The site on this target, a YhbY family RNA-binding protein from Methanomicrobiales, poses a mixed chemical problem. Its strands expose small and hydrophobic residues, while lysines and arginines lie among and around them. A binder has to cover nonpolar surface while accommodating long, flexible, positively charged side chains.

The target sequence: MNNDIFRDSIQDLRPTVWIGKQGCTDTIVEEIVQQLEKKKVIKVKCLRNTDVDPEDLARKAGAELAGVRGRTMILVKKRKN

The starting design, a 93-residue helical minibinder: SLALVYRAFVEMIFNDGDKESIEKLIQELERSAKESNLTPKSRKLYQEAIKLGKKYQKIAERQGKLSADQLQDFAQNMYDILMELMSDAEANQ

Folding the sequences together gives this model.
């Protein structure tokens, strides 16, 4: 718990959306769509042992995949066209 | 080139807007702003992007890196400028 709090205290740099063991649920995809409408650029971080395909998630959310580094991906709002 | 600018932008986001990554983004923007064949619109957009970058560079210099809210504001405003740059480049090809 104490070390978990310290690890979680990278809060100034937290991803906008976390994906846990449940994976890329419809609810998570809806949240990503809503966040991109407001923010245009978001970070998504997957917890360990999460089987999420970044390209598939971007497609489901109607987003562009700007990059992947480890368990973090950057999704951006698609340009019109 | 604009491709290198975009890579530096994404790197800045992965590095949470630390001062080094913002400096590298600004350097790439300044290099690209000096390319021949820029339209007047693209030249203005590059100057807007550089001005925005320098604003957040000052913040990161004081703090080491951007807060989550500062990074979000920087990233979304820079993204808008970069998309206009890409659109202008495509319109002139």
């Amino acid at each position: 718990m104490n070390n978990d709090i310290f690890r979680d205290s990278i809060q100034d740099l937290r991803p906008t959306v976390w994906i846990g063991k449940q994976g890329c649920t419809d609810t998570i995809v809806e949240e990503i769509v809503q966040q991109l409408e407001k923010k245009k650029v978001i970070k998504v971080k997957c917890l360990r042992n999460t089987d999420v395909d970044p390209e598939d998630l971007a497609r489901k959310a109607g987003a562009e995949l700007a990059g992947v580094r480890g368990r973090t991906m950057i999704l951006v709002k698609k340009r019109k066209n | 080139s604009l491709a290198l600018v975009y890579r530096a932008f994404v790197e800045m986001i992965f590095n949470d807007g630390d001062k080094e990554s913002i400096e590298k983004l600004i350097q790439e923007l300044e290099r690209s702003a000096k390319e021949s064949n820029l339209t007047p619109k693209s030249r203005k957009l590059y100057q807007e992007a550089i001005k925005l970058g320098k604003k957040y560079q000052k913040i990161a210099e004081r703090q080491g890196k951007l807060s989550a809210d500062q990074l979000q504001d920087f990233a979304q405003n820079m993204y808008d400028i970069l998309m206009e740059l890409m659109s202008d480049a495509e319109a002139n090809q």

All structures here were modelled, and every effect on binding was predicted from them rather than measured. Each mutant was compared with the reference, the best design up to that point. Swaps always refer to the binder.

## Position 75

With glycine in place of Ala75, computed binding went down sharply. The alanine, on helix 4, had rested against the target's Val41, and the mutant could not be docked with confidence. Glycine removes that methyl group and tends to loosen helices, and either effect could have contributed.

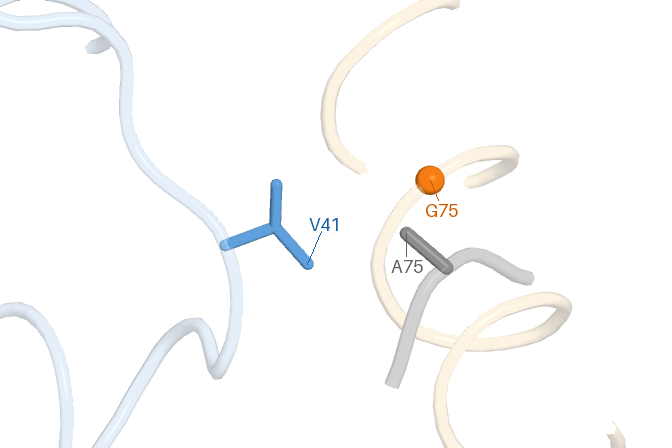
Glycine in place of Ala75 beside target Val41, with the old side chain gray, the new one orange and target residues blue. Here and below, any dashes link polar atoms that lie close in one sampled model; the text goes by what most predictions agree on, which may be fewer bonds.

## Positions 14, 66 and 90

Methionine in place of Phe14, phenylalanine in place of Leu66 and alanine in place of Glu90 were together computed to be strongly unfavorable. No reliable pose emerged. The Phe14 ring, on helix 1, had covered the target's Gly67, Val68, Arg69, Thr72 and Ile74, and Glu90 had paired with target Arg79, whereas Leu66 had no lasting contact. Losing the broad ring is a plausible cause, but was not tested alone.

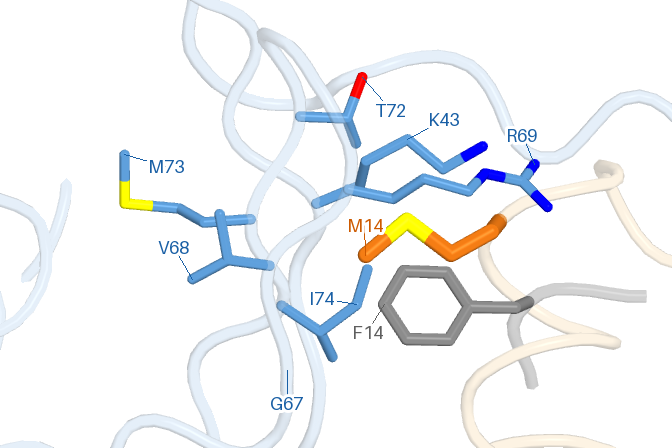
Methionine in place of Phe14, with target residues including Gly67, Arg69 and Ile74.

## Position 86

Computed binding went down with phenylalanine in place of Met86. The methionine, on helix 4, had only grazed the target's Arg79, and the ring lay more fully against it. Aromatic rings often suit arginine, so the contacts do not explain this loss.

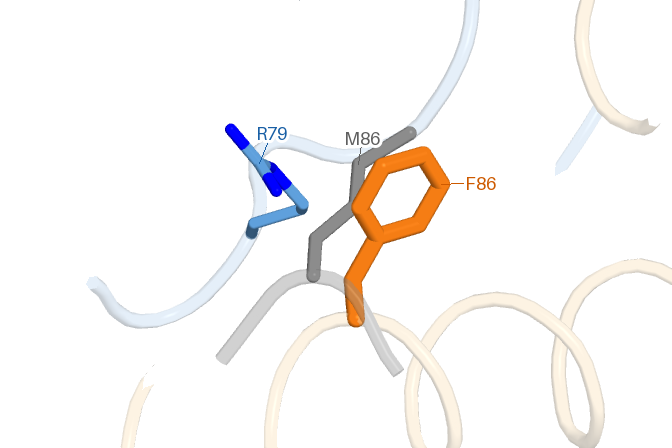
Phenylalanine in place of Met86 beside target Arg79.

## Positions 14, 16, 68 and 83

This mutant had methionine in place of Phe14, glutamate in place of Asp16, leucine in place of Ala68 and arginine in place of Met83. Computed binding fell steeply, and the binder's placement became uncertain. Besides removing the ring again, the swaps lengthened the salt-bridge partner of target Lys43, added bulk near target Gln11 and put a positive charge where Met83 had met target Arg79. Any of these might have hurt.

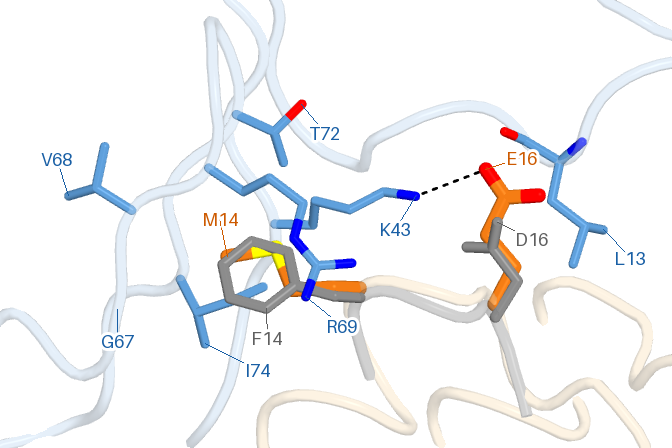
Methionine in place of Phe14 and glutamate in place of Asp16, with target residues including Lys43, Arg69 and Ile74.

## Position 6

Glutamate in place of Tyr6 left computed binding essentially unchanged. The tyrosine, on helix 1, had just brushed the target's Ala66 and Val76, and the glutamate made no regular contact. Apparently this ring had contributed little.

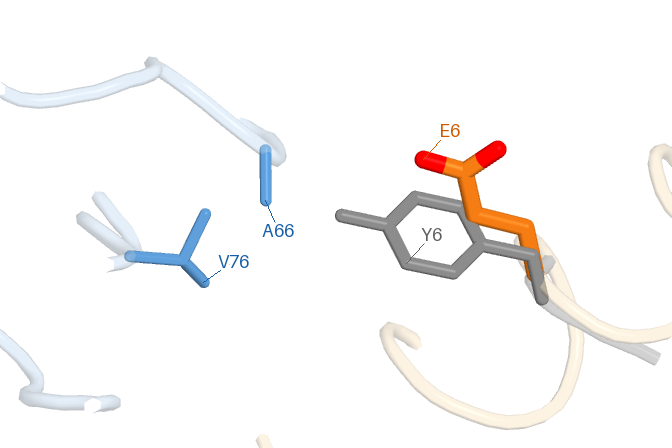
Glutamate in place of Tyr6 near target Ala66 and Val76.

## Positions 72, 80 and 86

Lysine in place of Gln72, glycine in place of Asp80 and glutamate in place of Met86 sent computed binding far down. Gln72 had hydrogen-bonded to the backbone of target Lys39 and Val41, and Asp80 had formed a salt bridge with target Lys40. The mutant gave no trustworthy pose. A new positive charge near lysines and a glycine within helix 4 are both suspects.

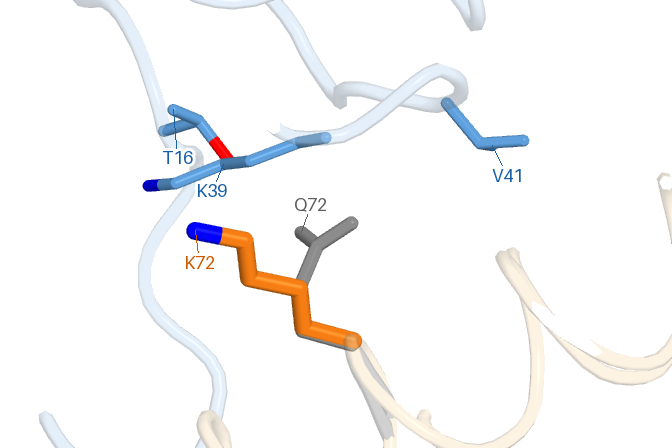
Lysine in place of Gln72, overlaid on the earlier pose, with target Thr16, Lys39 and Val41.

## Positions 65, 66, 75 and 80

Glutamine in place of both Lys65 and Leu66, valine in place of Ala75 and glutamate in place of Asp80 raised computed binding, and this mutant became the reference. Val75 kept the contact with target Val41 and also reached target Leu13, as did the binder's Leu71 and Gln72. The binder's Gln76 now lay against target Lys39.

The two loop glutamines had no persistent contacts, Glu80 lost the salt bridge to target Lys40, and Gln72 lost its backbone hydrogen bonds. Wider hydrophobic packing may have outweighed those losses, though no swap was isolated.

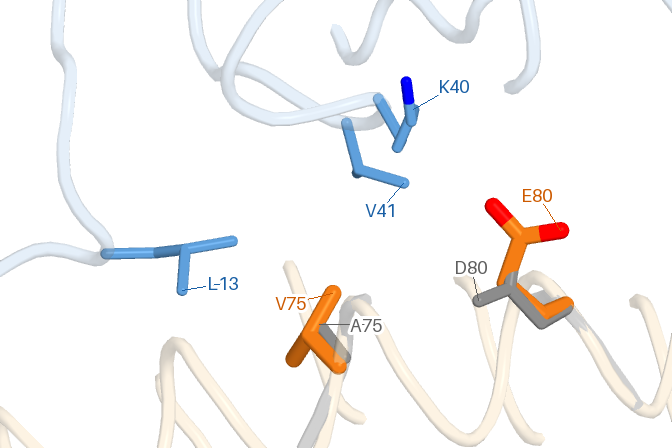
Valine in place of Ala75 and glutamate in place of Asp80, with the old binder overlaid on the new pose and target Leu13, Lys40 and Val41.

## Positions 65, 75, 80 and 90

Computed binding held about level with glycine in place of Gln65, leucine in place of Val75, tryptophan in place of Glu80 and histidine in place of Glu90. Leu75 still covered target Leu13 and Val41, and Trp80 spread over target Glu64, Lys78 and Arg79, but His90 gave up the salt bridge to that arginine. The binder shifted, gaining hydrogen bonds and shedding packing elsewhere. Gains and losses may have cancelled.

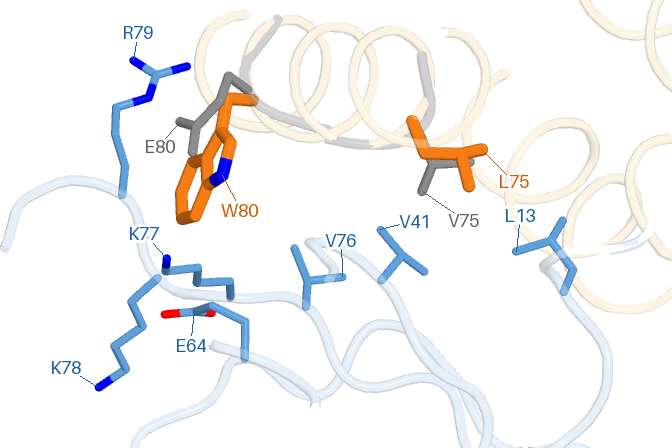
Tryptophan in place of Glu80 and leucine in place of Val75, with the old binder overlaid on the new pose and target residues including Leu13, Val41 and Arg79.

## Position 76

Aspartate in place of Gln76 was computed to be favorable and was carried forward. The glutamine had simply leaned on target Lys39. The aspartate packed against both Lys39 and Lys40 and hydrogen-bonded to the target backbone at Lys40 and Val41. The binder's Gln72 also regained its bond to the Val41 backbone, and Ile13 now reached that valine. A short carboxylate is a good acceptor for backbone NH groups, and the neighboring lysines probably suited its charge.

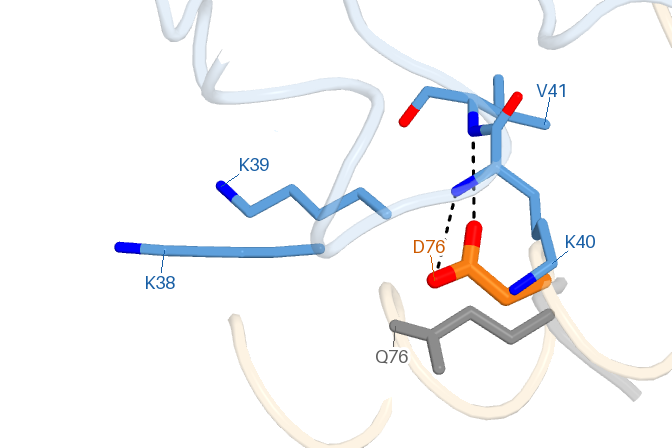
Aspartate in place of Gln76, with target Lys38, Lys39, Lys40 and Val41.

## Positions 11, 16, 18 and 90

Aspartate in place of Glu11, glutamate in place of Asp16, isoleucine in place of Asp18 and arginine in place of Glu90 made little difference to computed binding. Asp11 preserved the salt bridge to target Arg69, and Ile18 skimmed target Gln11 and Asp12. Glu16 lost the bridge to target Lys43 but also eased a close approach to the like-charged Asp12, perhaps an even trade. For a second time, the bridge from position 90 to target Arg79 vanished without a net penalty.

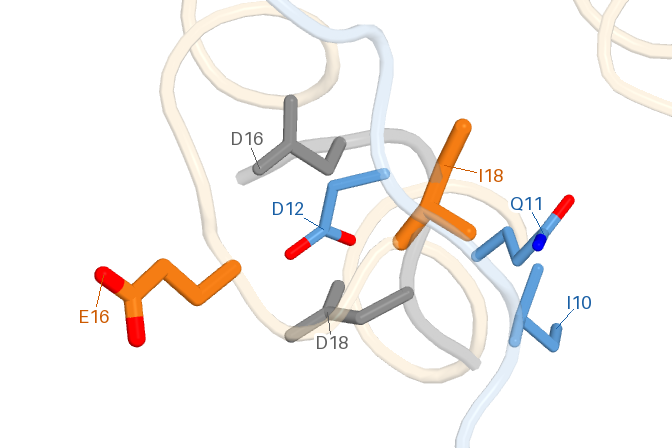
Glutamate in place of Asp16 and isoleucine in place of Asp18, with the old binder overlaid on the new pose and target Ile10, Gln11 and Asp12.

## Position 61

Lysine in place of Glu61 was computed to be unfavorable. Neither side chain, on helix 3, kept any contact with the target, so the interface offers no explanation. Longer-range repulsion from the basic site is one possibility.

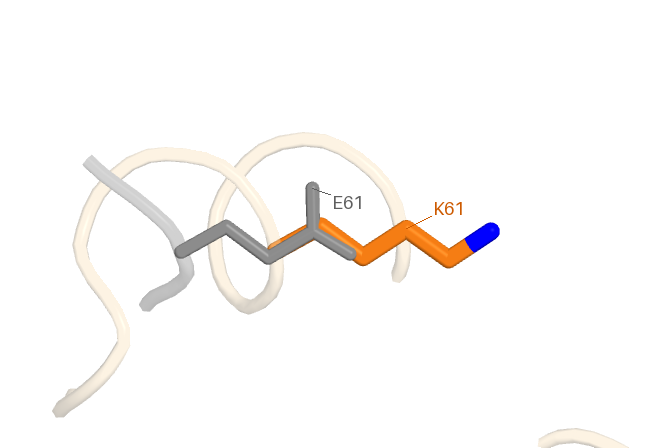
Lysine in place of Glu61, with no target residue close enough to draw.

## Positions 11, 19, 76 and 83

Computed binding dropped with arginine in place of Glu11, aspartate in place of Lys19, asparagine in place of Asp76 and leucine in place of Met83. Arg11 lost the salt bridge to target Arg69, although the binder's Asn15 picked up a hydrogen bond there. Asn76 touched target Lys40 but lacked both backbone hydrogen bonds. Leu83 still met target Arg79, and position 19 stayed clear of the target, making the two lost carboxylates the likelier causes.

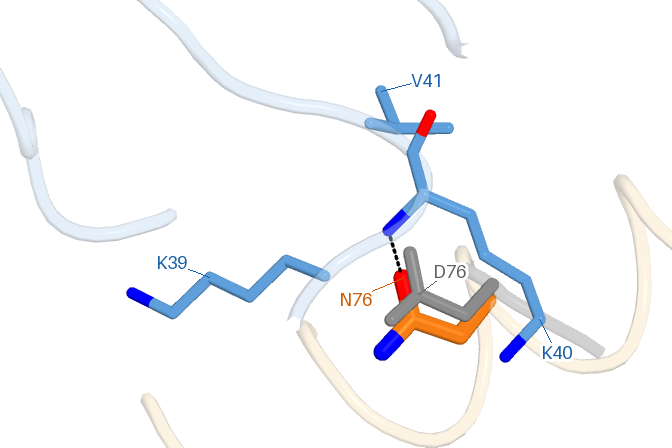
Asparagine in place of Asp76, with target Lys39, Lys40 and Val41.

## Position 44

With arginine in place of Lys44, computed binding stayed about the same. This helix 3 swap conserved the charge, and neither residue engaged the target.

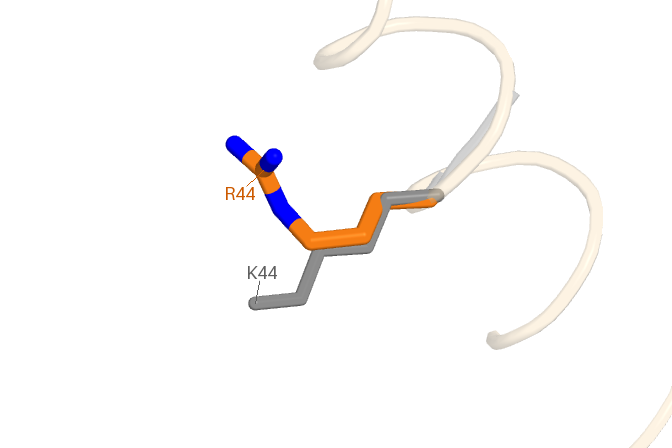
Arginine in place of Lys44, with no target residue close enough to draw.

## Positions 13, 80 and 87

Valine in place of Ile13, serine in place of Glu80 and aspartate in place of Ser87 pushed computed binding up, giving a new reference. Val13 stopped packing against target Lys43 but kept its backbone hydrogen bond there, along with its contacts to target Val41 and Ile74. Ser80 hydrogen-bonded to target Lys40, which the glutamate had only rested on. Asp87 turned a glancing contact with target Arg79 into a salt bridge.

The binder's Met86 also settled against Arg79, and its Asn15 bonded to target Arg69. The added polar pairings plausibly helped, but the credit cannot be divided.

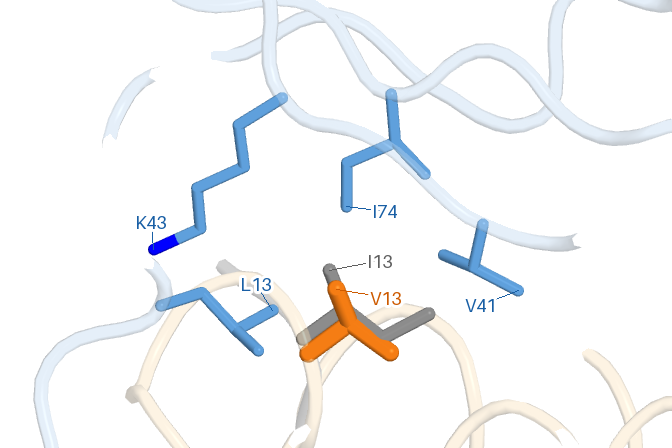
Valine in place of Ile13, with target Leu13, Val41, Lys43 and Ile74.

## Positions 11, 66, 71 and 72

Arginine in place of Glu11, valine in place of both Gln66 and Leu71, and asparagine in place of Gln72 were computed to be very unfavorable. The salt bridge to target Arg69 was lost again, and Val66 stood clear of the target. Val71 traded target Leu13 for Arg14, while the shorter Asn72 retained target Lys39 but lost Leu13 and the bond to the Val41 backbone. Weakening several attachments at once probably accounts for the fall.

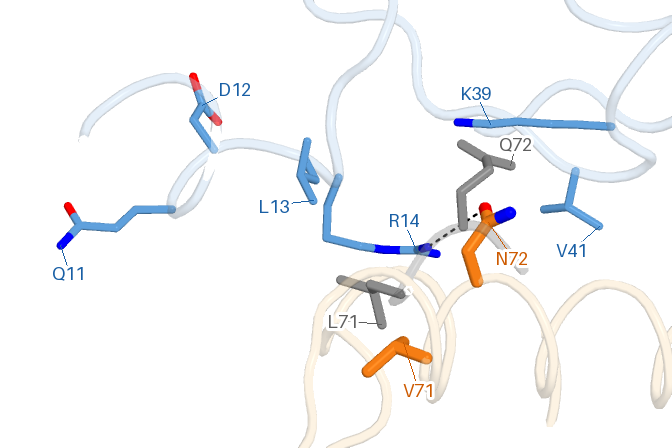
Asparagine in place of Gln72 and valine in place of Leu71, with target residues including Leu13, Arg14, Lys39 and Val41.

## Positions 10, 14, 17 and 76

Computed binding plunged with tryptophan in place of Val10, aspartate in place of Phe14, leucine in place of Gly17 and glutamine in place of Asp76. No dependable pose remained. Position 76 had reverted to a residue already computed to be poorer, and a charge had replaced the ring covering the patch around target Ile74. Tryptophan may also have crowded target Ala66, where Val10 had sat.

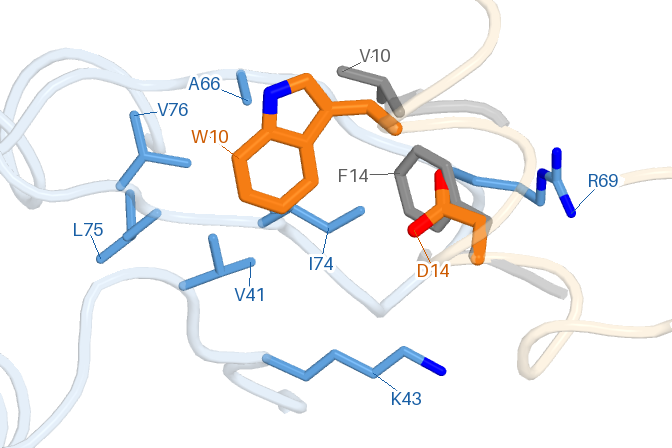
Aspartate in place of Phe14 and tryptophan in place of Val10, overlaid on the earlier pose, with target residues including Ala66, Arg69 and Ile74.

## Positions 10, 66, 71 and 79

Phenylalanine in place of both Val10 and Tyr79, lysine in place of Gln66 and valine in place of Leu71 brought computed binding down heavily. Phe10 extended from target Ala66 to Ile74 and Val76, Val71 touched target Asp12 and Leu13, and Lys66 grazed Asp12. Phe79 still packed on target Val41 and Val76 but, lacking a hydroxyl, lost the hydrogen bond to the backbone of target Lys77. The binder's Asn15 also let go of target Arg69, and its Gln72 of Leu13. The extra packing apparently did not compensate.

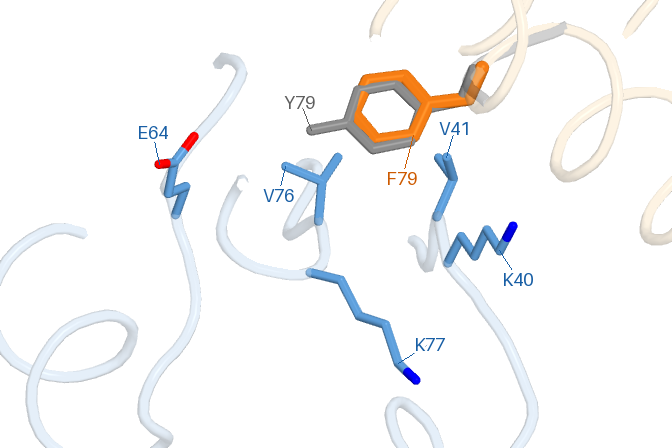
Phenylalanine in place of Tyr79, with target residues including Val41, Val76 and Lys77.

## What this target wants

The best design overall was the mutant that introduced Val13, Ser80 and Asp87. It also carried Gln65, Gln66, Val75 and Asp76, and its computed binding was far above that of the start, with a confidently modelled interface.

Its sequence: SLALVYRAFVEMVFNDGDKESIEKLIQELERSAKESNLTPKSRKLYQEAIKLGKKYQKIAERQGQQSADQLQDFVDNMYSILMELMDDAEANQ

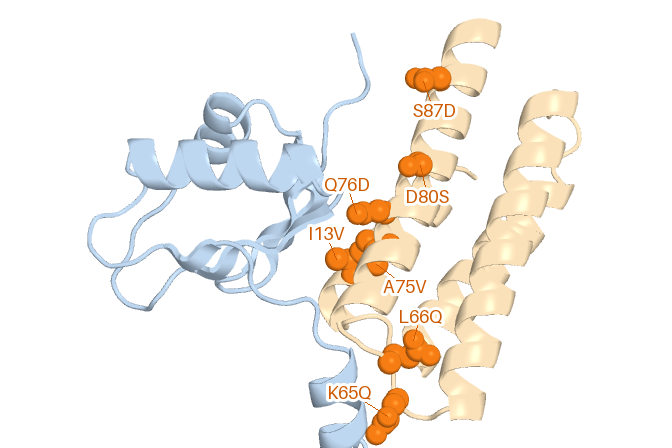
The final complex, with the target pale blue, the binder pale orange and side chains that differ from the start as orange spheres.

The predictions favor a hydrophobic center built from helices 1 and 4. The binder's Phe14 covered the target from Gly67 to Ile74, and every mutant lacking it fared much worse, though always alongside other swaps. Aliphatic side chains at binder positions 13, 71 and 75 suited target Leu13, Val41 and Ile74.

Around that center, the predictions favor hydrogen bonds to the target backbone, most clearly from Asp76 and more tentatively from Gln72 and Tyr79. They also favor partners for the basic residues: an acid at binder position 11 for Arg69, a small polar group at 80 for Lys40 and an acid at 87 for Arg79. The binder's Tyr6 and Glu90 looked more dispensable.

The swaps to avoid, by these predictions, are glycine at binder position 75, phenylalanine at 86, lysine at 61 and an amide in place of Asp76. Positive charges facing the basic residues, large rings at position 10 and shorter side chains at 71 and 72 also warrant caution, although each was tried only in combination.